Designing a nanobody against B5T-overexpressed gene protein

Target, B5T-overexpressed gene protein: MAAPCKAVIVPGNGGEDMATHGWYSWVKRKLEQIPGFQCLAKNMPDPITARESIWLPFMETELHCDEETIIIGHSSGAIAAMRYAETHRVCAIVLVSAYTSDLGDDNERASGYFSRPWQWEKIKANCPHIVQFGSTDDPFLPWKEQQEVANRLEAKLYRFTDRGHFQNTEFHELVSVVKSMLEVPG

Starting nanobody, numbered sequentially along its chain: DVQLVESGGGLVQAGGSLRLSCAASGFTVSDASMYWGRQAPGKGREWVSGINKGGTYIYYADSVKGRFTISRDNAKNTLYLQMNNLKPEDTALYYCARVETLFPPKIYWGQGTQVTVSS

Folding the sequences together gives this model.
Amino acid sequence: MAAPCKAVIVPGNGGEDMATHGWYSWVKRKLEQIPGFQCLAKNMPDPITARESIWLPFMETELHCDEETIIIGHSSGAIAAMRYAETHRVCAIVLVSAYTSDLGDDNERASGYFSRPWQWEKIKANCPHIVQFGSTDDPFLPWKEQQEVANRLEAKLYRFTDRGHFQNTEFHELVSVVKSMLEVPG
Amino acid sequence: DVQLVESGGGLVQAGGSLRLSCAASGFTVSDASMYWGRQAPGKGREWVSGINKGGTYIYYADSVKGRFTISRDNAKNTLYLQMNNLKPEDTALYYCARVETLFPPKIYWGQGTQVTVSS
Repeated sequence: MAAPCKAVIVPGNGGEDMATHGWYSWVKRKLEQIPGFQCLAKNMPDPITARESIWLPFMETELHCDEETIIIGHSSGAIAAMRYAETHRVCAIVLVSAYTSDLGDDNERASGYFSRPWQWEKIKANCPHIVQFGSTDDPFLPWKEQQEVANRLEAKLYRFTDRGHFQNTEFHELVSVVKSMLEVPG
Repeated sequence: DVQLVESGGGLVQAGGSLRLSCAASGFTVSDASMYWGRQAPGKGREWVSGINKGGTYIYYADSVKGRFTISRDNAKNTLYLQMNNLKPEDTALYYCARVETLFPPKIYWGQGTQVTVSS
């Protein structure tokens, strides 16, 4: 496994501040304790619709996602990570609350991520390590779609029954998984 | 009922300024995430600026950073967009929006106010 030197956290849509919302800043702080490892988490442009045409270029040019990068994507950010990996080589994707459809929602449809088939084999070819966190009690995402992602990508799926949409403020399991990718103890 | 009424649009020369207002009723603007969107003729709608519920995050599209300023006046229950150094590409129908931070986000749009920037 190539030795990744950085992670990028890509948030869900909705316009919440990454510094205060959910687990983003908590995970960033824990990962930054790893010597020589960087973690970048910036508030995204187009924060409500998360349009593919805006987020993917931003991930490349402003978040510098490359073959040494672990992309940690939550909800819309998981969707962006998957589409990014269709055409860009990255070290790993860590998907939190991933799904496959526009859920019948106009804003999700307008994002552009769901207007064409998923290129599952391209994602796997570009990304040697795929981890997924999903919860069966997510009030927004059908388990069927979360399971579909895991099956199609052959992801290492961490399945929960009580984490909802992963809006928790601490995320120990995610930090542990990233550390294991770097072969860092504990 | 939630209502959003935009005003302050008009015709202005390039380099000029306009201030848009969005009068809200049916809710308190400080209790919601509030955004401005715009739609140029023949184009898709784009998000221009926004303030989240807590006021801890203010968003500007790159195309308007440094030129536009979003604000709100809680006593008047009104959202504002100060637009300076206007360019012809800012010509659009500008919409006020209340965004509920549920997933997927629920969006309540106003009717819009036209801004036309002449060269």

All structures and binding effects here are computed, not measured.

1. Q: What does proline in place of binder Thr101 do? This CDR3 threonine rests against target Glu16 and hydrogen-bonds to it. A: Computed binding goes up, and this becomes the working design. Proline only grazes Glu16, so contacts do not explain the gain; its ring may steady the loop.

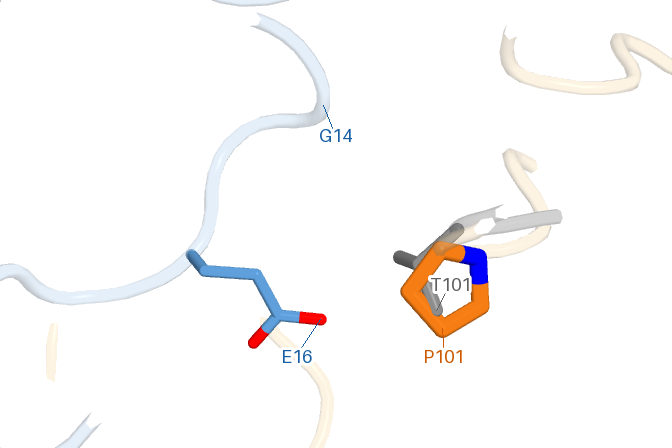
Proline in place of binder Thr101 near target Gly14 and Glu16, with the old side chain gray, the new one orange and target residues blue. Dashes in these pictures mark polar contacts in a single prediction; only those that persist from model to model count as bonds in the text.

2. Q: What about glutamine in place of binder Asn52, which brushes target Gly15 and Asp17 from CDR2? A: Predicted affinity is lower, so Asn52 stays. Glutamine hydrogen-bonds to target Glu16, but binder Tyr35 leaves target Pro47, and binder Thr56 and Tyr57 lose their hydrogen bonds. The longer side chain may displace its neighbors.

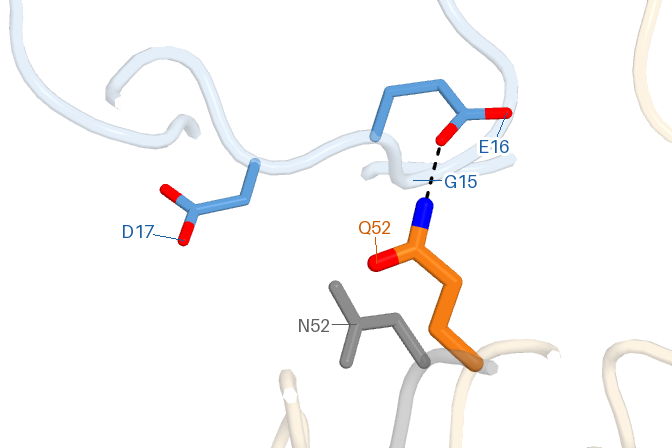
Glutamine in place of binder Asn52, with target Gly15, Glu16 and Asp17.

3. Q: What if glutamine in place of binder Asn52 comes with histidine in place of Tyr59? This CDR2 tyrosine lies along target Pro45, Asp46 and Pro47, hydrogen-bonding to the Asp46 backbone. A: The pair is predicted to bind far worse and is dropped. No reliable binding arrangement emerges, so contacts cannot show why.

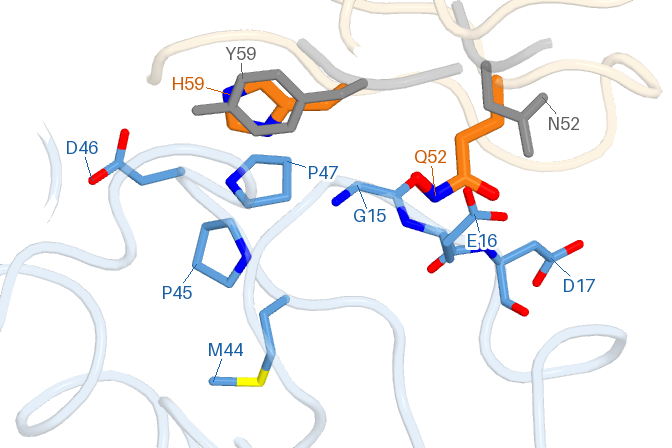
Glutamine and histidine in place of binder Asn52 and Tyr59, near target Gly15 to Asp17 and Met44 to Pro47.

4. Q: How do histidine in place of binder Tyr57 and tyrosine in place of Pro104 fare? Tyr57 (CDR2) touches target Asp17 and Asn43 and hydrogen-bonds to the Met44 backbone; Pro104 (CDR3) meets target Asp105 and Glu108. A: Computed binding goes down sharply, and neither is kept. The nanobody shifts: His57 meets target Pro142, Tyr104 meets target Gly14, and binder Tyr59 loses its hydrogen bond. Either substitution could be responsible.

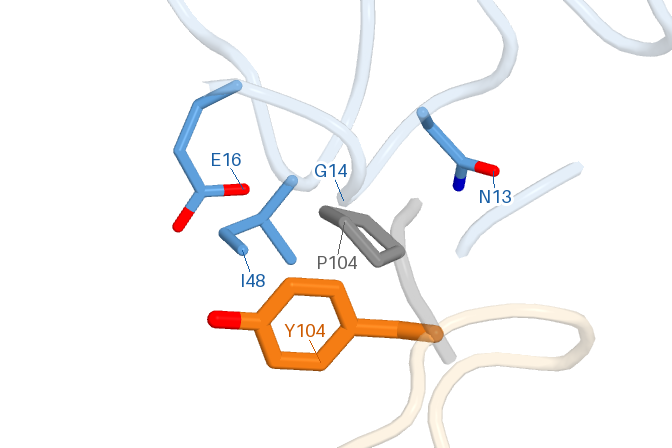
Tyrosine in place of binder Pro104, with the old binder overlaid on the new pose, near target Asn13, Gly14, Glu16 and Ile48.

5. Q: What follows from arginine in place of binder Tyr57 and serine in place of Tyr59? Together these tyrosines cover target Asp17 and Asn43 to Pro47. A: The pair is expected to reduce affinity greatly and is discarded. Arginine forms a salt bridge with target Asp17, but serine finds no lasting partner, and binder Tyr35 leaves target Pro47. Charge pairing apparently cannot replace the lost packing.

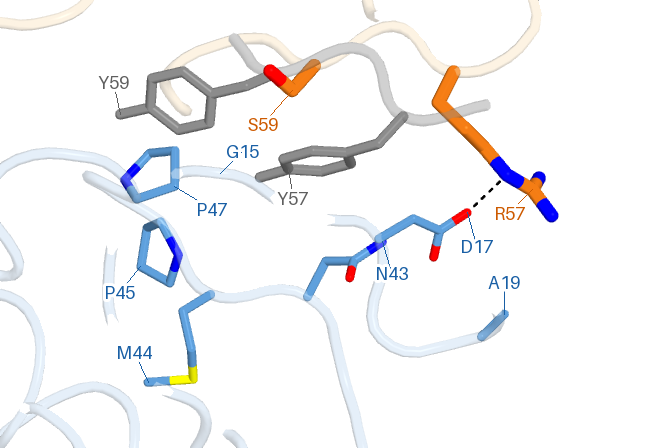
Arginine and serine in place of binder Tyr57 and Tyr59, near target Asp17, Asn43, Met44, Pro45 and Pro47.

6. Q: And serine in place of binder Pro104, beside target Asp105 and Glu108? A: Predicted affinity is much lower, so proline stays. Serine hydrogen-bonds to target Asp105, and binder Leu102 settles against target Phe140, but binder Ile107 loses target Ile48 and Asn107. Proline probably maintains the loop's shape.

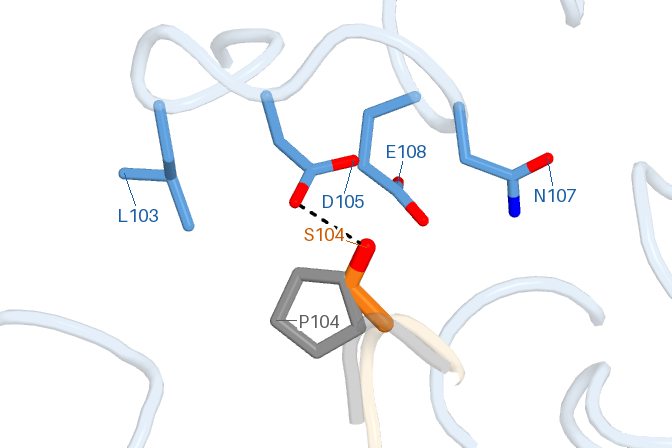
Serine in place of binder Pro104, with target Leu103, Asp105, Asn107 and Glu108.

7. Q: What does methionine in place of binder Phe103 do? This CDR3 ring sits among target Tyr99, Leu103, Glu108, Phe140, Leu141 and His165. A: It is expected to enhance affinity and joins Pro101 in the working design. Methionine keeps those partners except Leu103 and Glu108, while binder Pro104 gains target Leu103. A flexible chain may fit this largely hydrophobic pocket more easily.

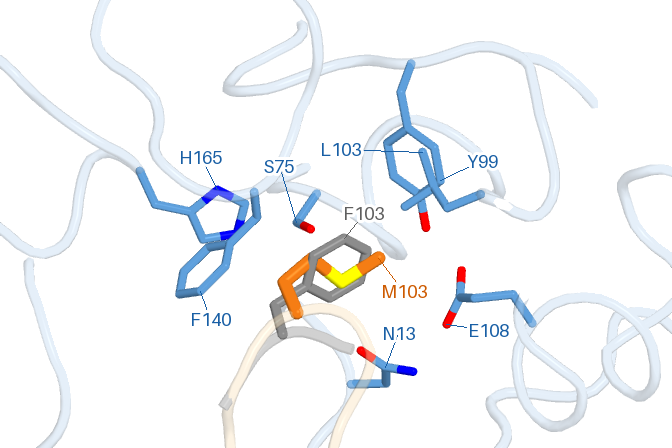
Methionine in place of binder Phe103, near target Tyr99, Leu103, Glu108, Phe140 and His165.

8. Q: How about glycine in place of binder Pro105, which leans on target Asn13 from CDR3? A: Computed binding goes down steeply, and proline is retained. Glycine merely skims target Asp105. Binder Met103 loses target Tyr99 and His165, and binder Pro104 loses target Asp105, suggesting a loosened loop.

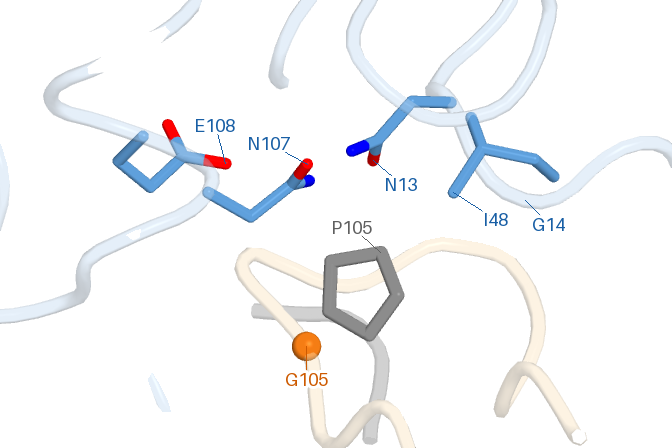
Glycine in place of binder Pro105, near target Asn13, Gly14, Ile48, Asn107 and Glu108.

9. Q: What happens with valine in place of binder Tyr35, the CDR1 residue against target Pro47 and Ile48? A: This design is predicted to bind far worse, so Tyr35 stays. The modelled complex is too uncertain to assign contacts, but valine is plausibly too short to reach that nonpolar patch.

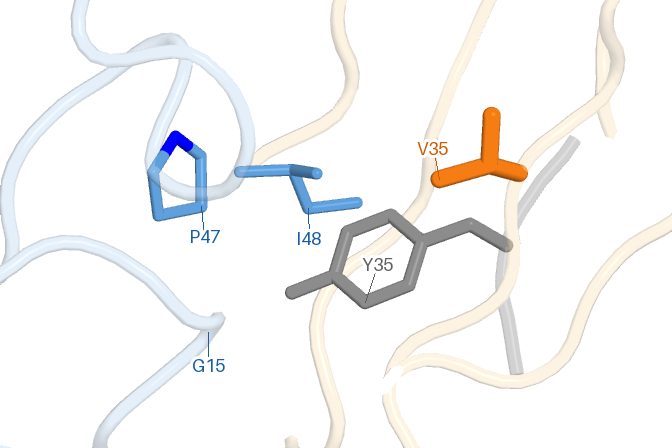
Valine in place of binder Tyr35, with target Gly15, Pro47 and Ile48.

10. Q: What about methionine in place of binder Pro101 with alanine in place of Pro104? Pro101 now contacts target Gly14 and Glu16, and Pro104 contacts target Leu103, Asp105 and Glu108. A: Predicted affinity is far lower, and both prolines remain. Methionine only brushes target Gly14, as alanine does Asp105 and Glu108. Lost rigidity is a likely cause, though this step cannot separate the substitutions.

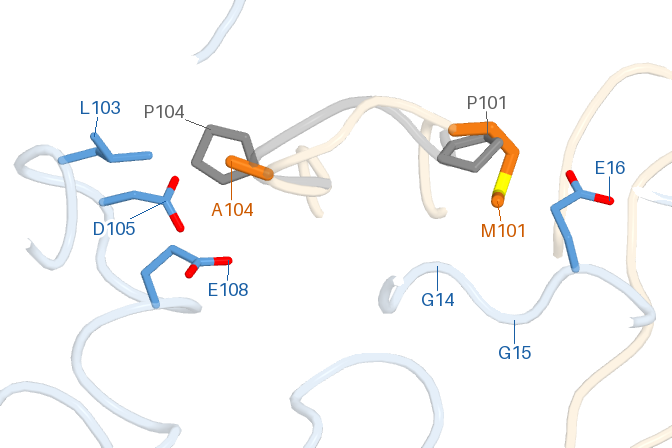
Methionine and alanine in place of binder Pro101 and Pro104, near target Gly14, Glu16, Leu103, Asp105 and Glu108.

11. Q: What does methionine in place of binder Leu102 do, where the CDR3 leucine just reaches target Phe140? A: Computed binding is about unchanged, and the working design keeps leucine. Methionine lies more fully against Phe140, apparently with little net benefit.

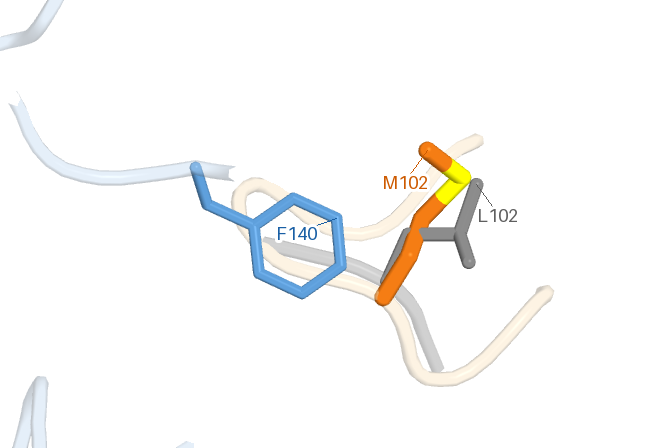
Methionine in place of binder Leu102, beside target Phe140.

12. Q: How do histidine in place of binder Tyr57 and tryptophan in place of Tyr59 fare? The tyrosines touch target Gly15, Asp17, Asn43, Pro45 and Pro47, and hydrogen-bond to the Met44 and Asp46 backbones. A: The pair is expected to reduce affinity and is set aside. Histidine touches target Asp17 and hydrogen-bonds to Asn43, while tryptophan covers target Pro45 to Pro47. Both backbone bonds disappear, which may contribute, but neither substitution is tested alone.

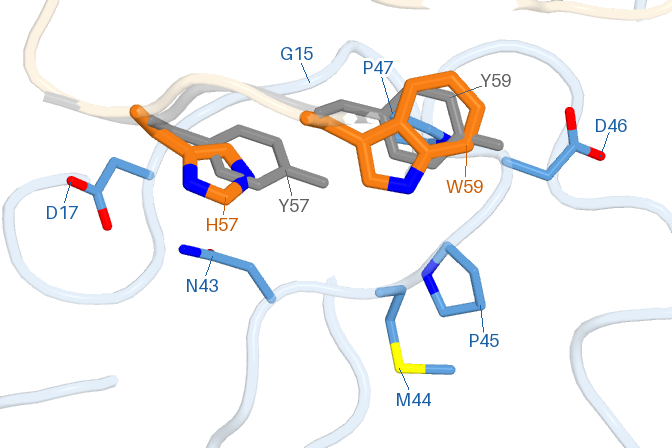
Histidine and tryptophan in place of binder Tyr57 and Tyr59, near target Asp17 and Asn43 to Pro47.

13. Q: What comes of phenylalanine in place of binder Met103 with asparagine in place of Pro105? Met103 contacts target Tyr99, Phe140, Leu141 and His165; Pro105 touches target Asn13. A: The design is predicted to bind much worse and is dropped. Phenylalanine regains its earlier contacts and asparagine hydrogen-bonds to target Asn13. However, binder Pro104 trades target Leu103 and Glu108 for Phe140, and binder Ile107 leaves target Ile48. As in step 8, losing Pro105 may distort the loop.

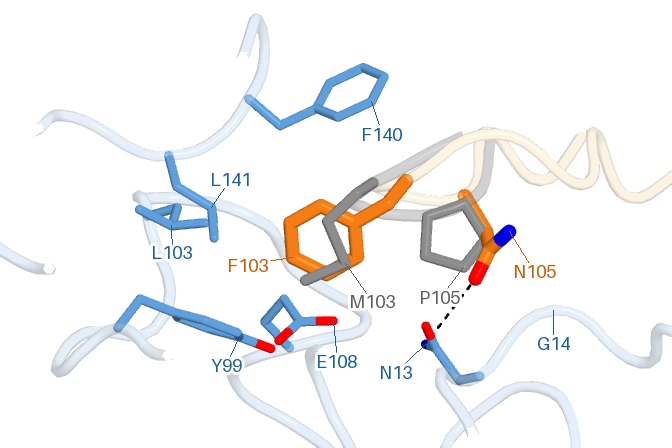
Phenylalanine and asparagine in place of binder Met103 and Pro105, near target Asn13, Tyr99, Leu103, Glu108, Phe140 and Leu141.

14. Q: What about leucine in place of binder Met34 with phenylalanine in place of Tyr57? Met34 (CDR1) has no consistent target partner; Tyr57 touches target Gly15, Asp17, Asn43 and Pro47 and hydrogen-bonds to the Met44 backbone. A: Predicted affinity is higher, and both enter the working design. Leucine likewise lacks a partner, and phenylalanine keeps the ring contacts without the hydrogen bond. That bond seems dispensable, but contacts do not explain the gain or show which substitution supplies it.

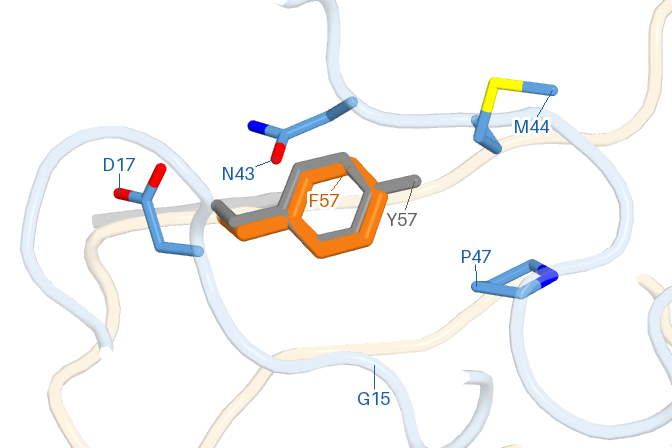
Phenylalanine in place of binder Tyr57, with target Gly15, Asp17, Asn43, Met44 and Pro47.

15. Q: And asparagine in place of binder Phe57, whose ring meets target Gly15, Asp17, Asn43 and Pro47? A: Predicted affinity is about the same, so phenylalanine stays. Asparagine still touches Asp17 and Asn43 and hydrogen-bonds to the Gly15 backbone, perhaps offsetting the missing ring.

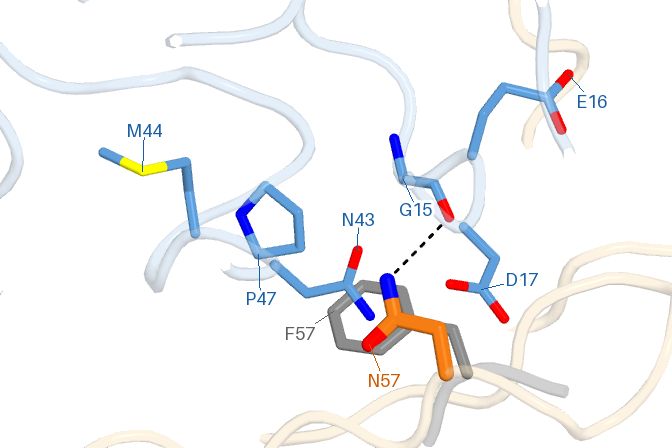
Asparagine in place of binder Phe57, near target Gly15, Asp17, Asn43 and Pro47.

16. Q: What does tyrosine in place of binder Thr56 do? This CDR2 threonine sits against target Asp17 and hydrogen-bonds to it. A: Computed binding goes down sharply, and threonine stays. Tyrosine makes no lasting target contact, probably because its long side chain cannot place a hydroxyl where threonine does.

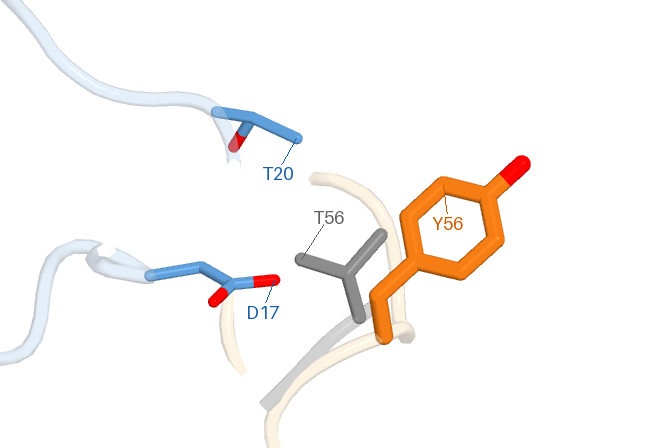
Tyrosine in place of binder Thr56, with target Asp17 and Thr20.

The best design comes from step 14, carries Leu34, Phe57, Pro101 and Met103, and is predicted to bind far better than the start, with a confidently modelled interface.

Final nanobody: DVQLVESGGGLVQAGGSLRLSCAASGFTVSDASLYWGRQAPGKGREWVSGINKGGTFIYYADSVKGRFTISRDNAKNTLYLQMNNLKPEDTALYYCARVEPLMPPKIYWGQGTQVTVSS

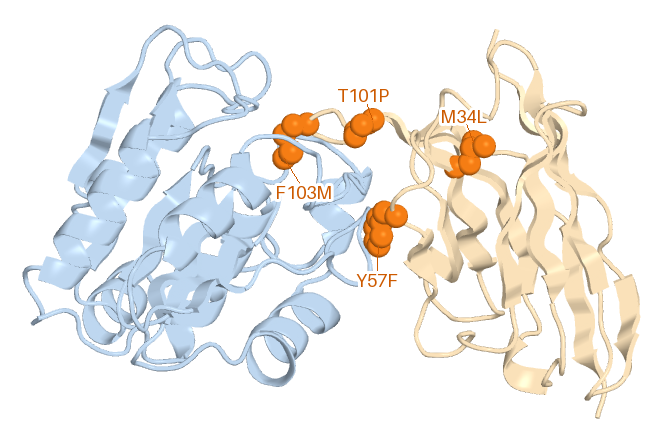
The final complex, with the target pale blue, the binder pale orange and side chains that differ from the start as orange spheres.

For this target, the predictions favor a binder with prolines at 101, 104 and 105, which probably shape CDR3, and a flexible hydrophobic methionine at 103 among target Tyr99, Phe140, Leu141 and His165. They also favor binder Tyr35 and Tyr59 along target Pro45 to Ile48, and a small hydrogen-bonding threonine at 56 facing target Asp17. Binder position 57 accepts phenylalanine or asparagine, and 102 leucine or methionine. Binder Arg45, Trp47, Val99 and Ile107 also contact the target, but their alternatives are untested.

The predictions argue against replacing those prolines, shrinking binder Tyr35, or enlarging Asn52 or Thr56. Every design that replaces Tyr59 also has lower predicted affinity, though each carries a second substitution. In these models, a new hydrogen bond or salt bridge does not make up for disturbing contacts elsewhere in the interface.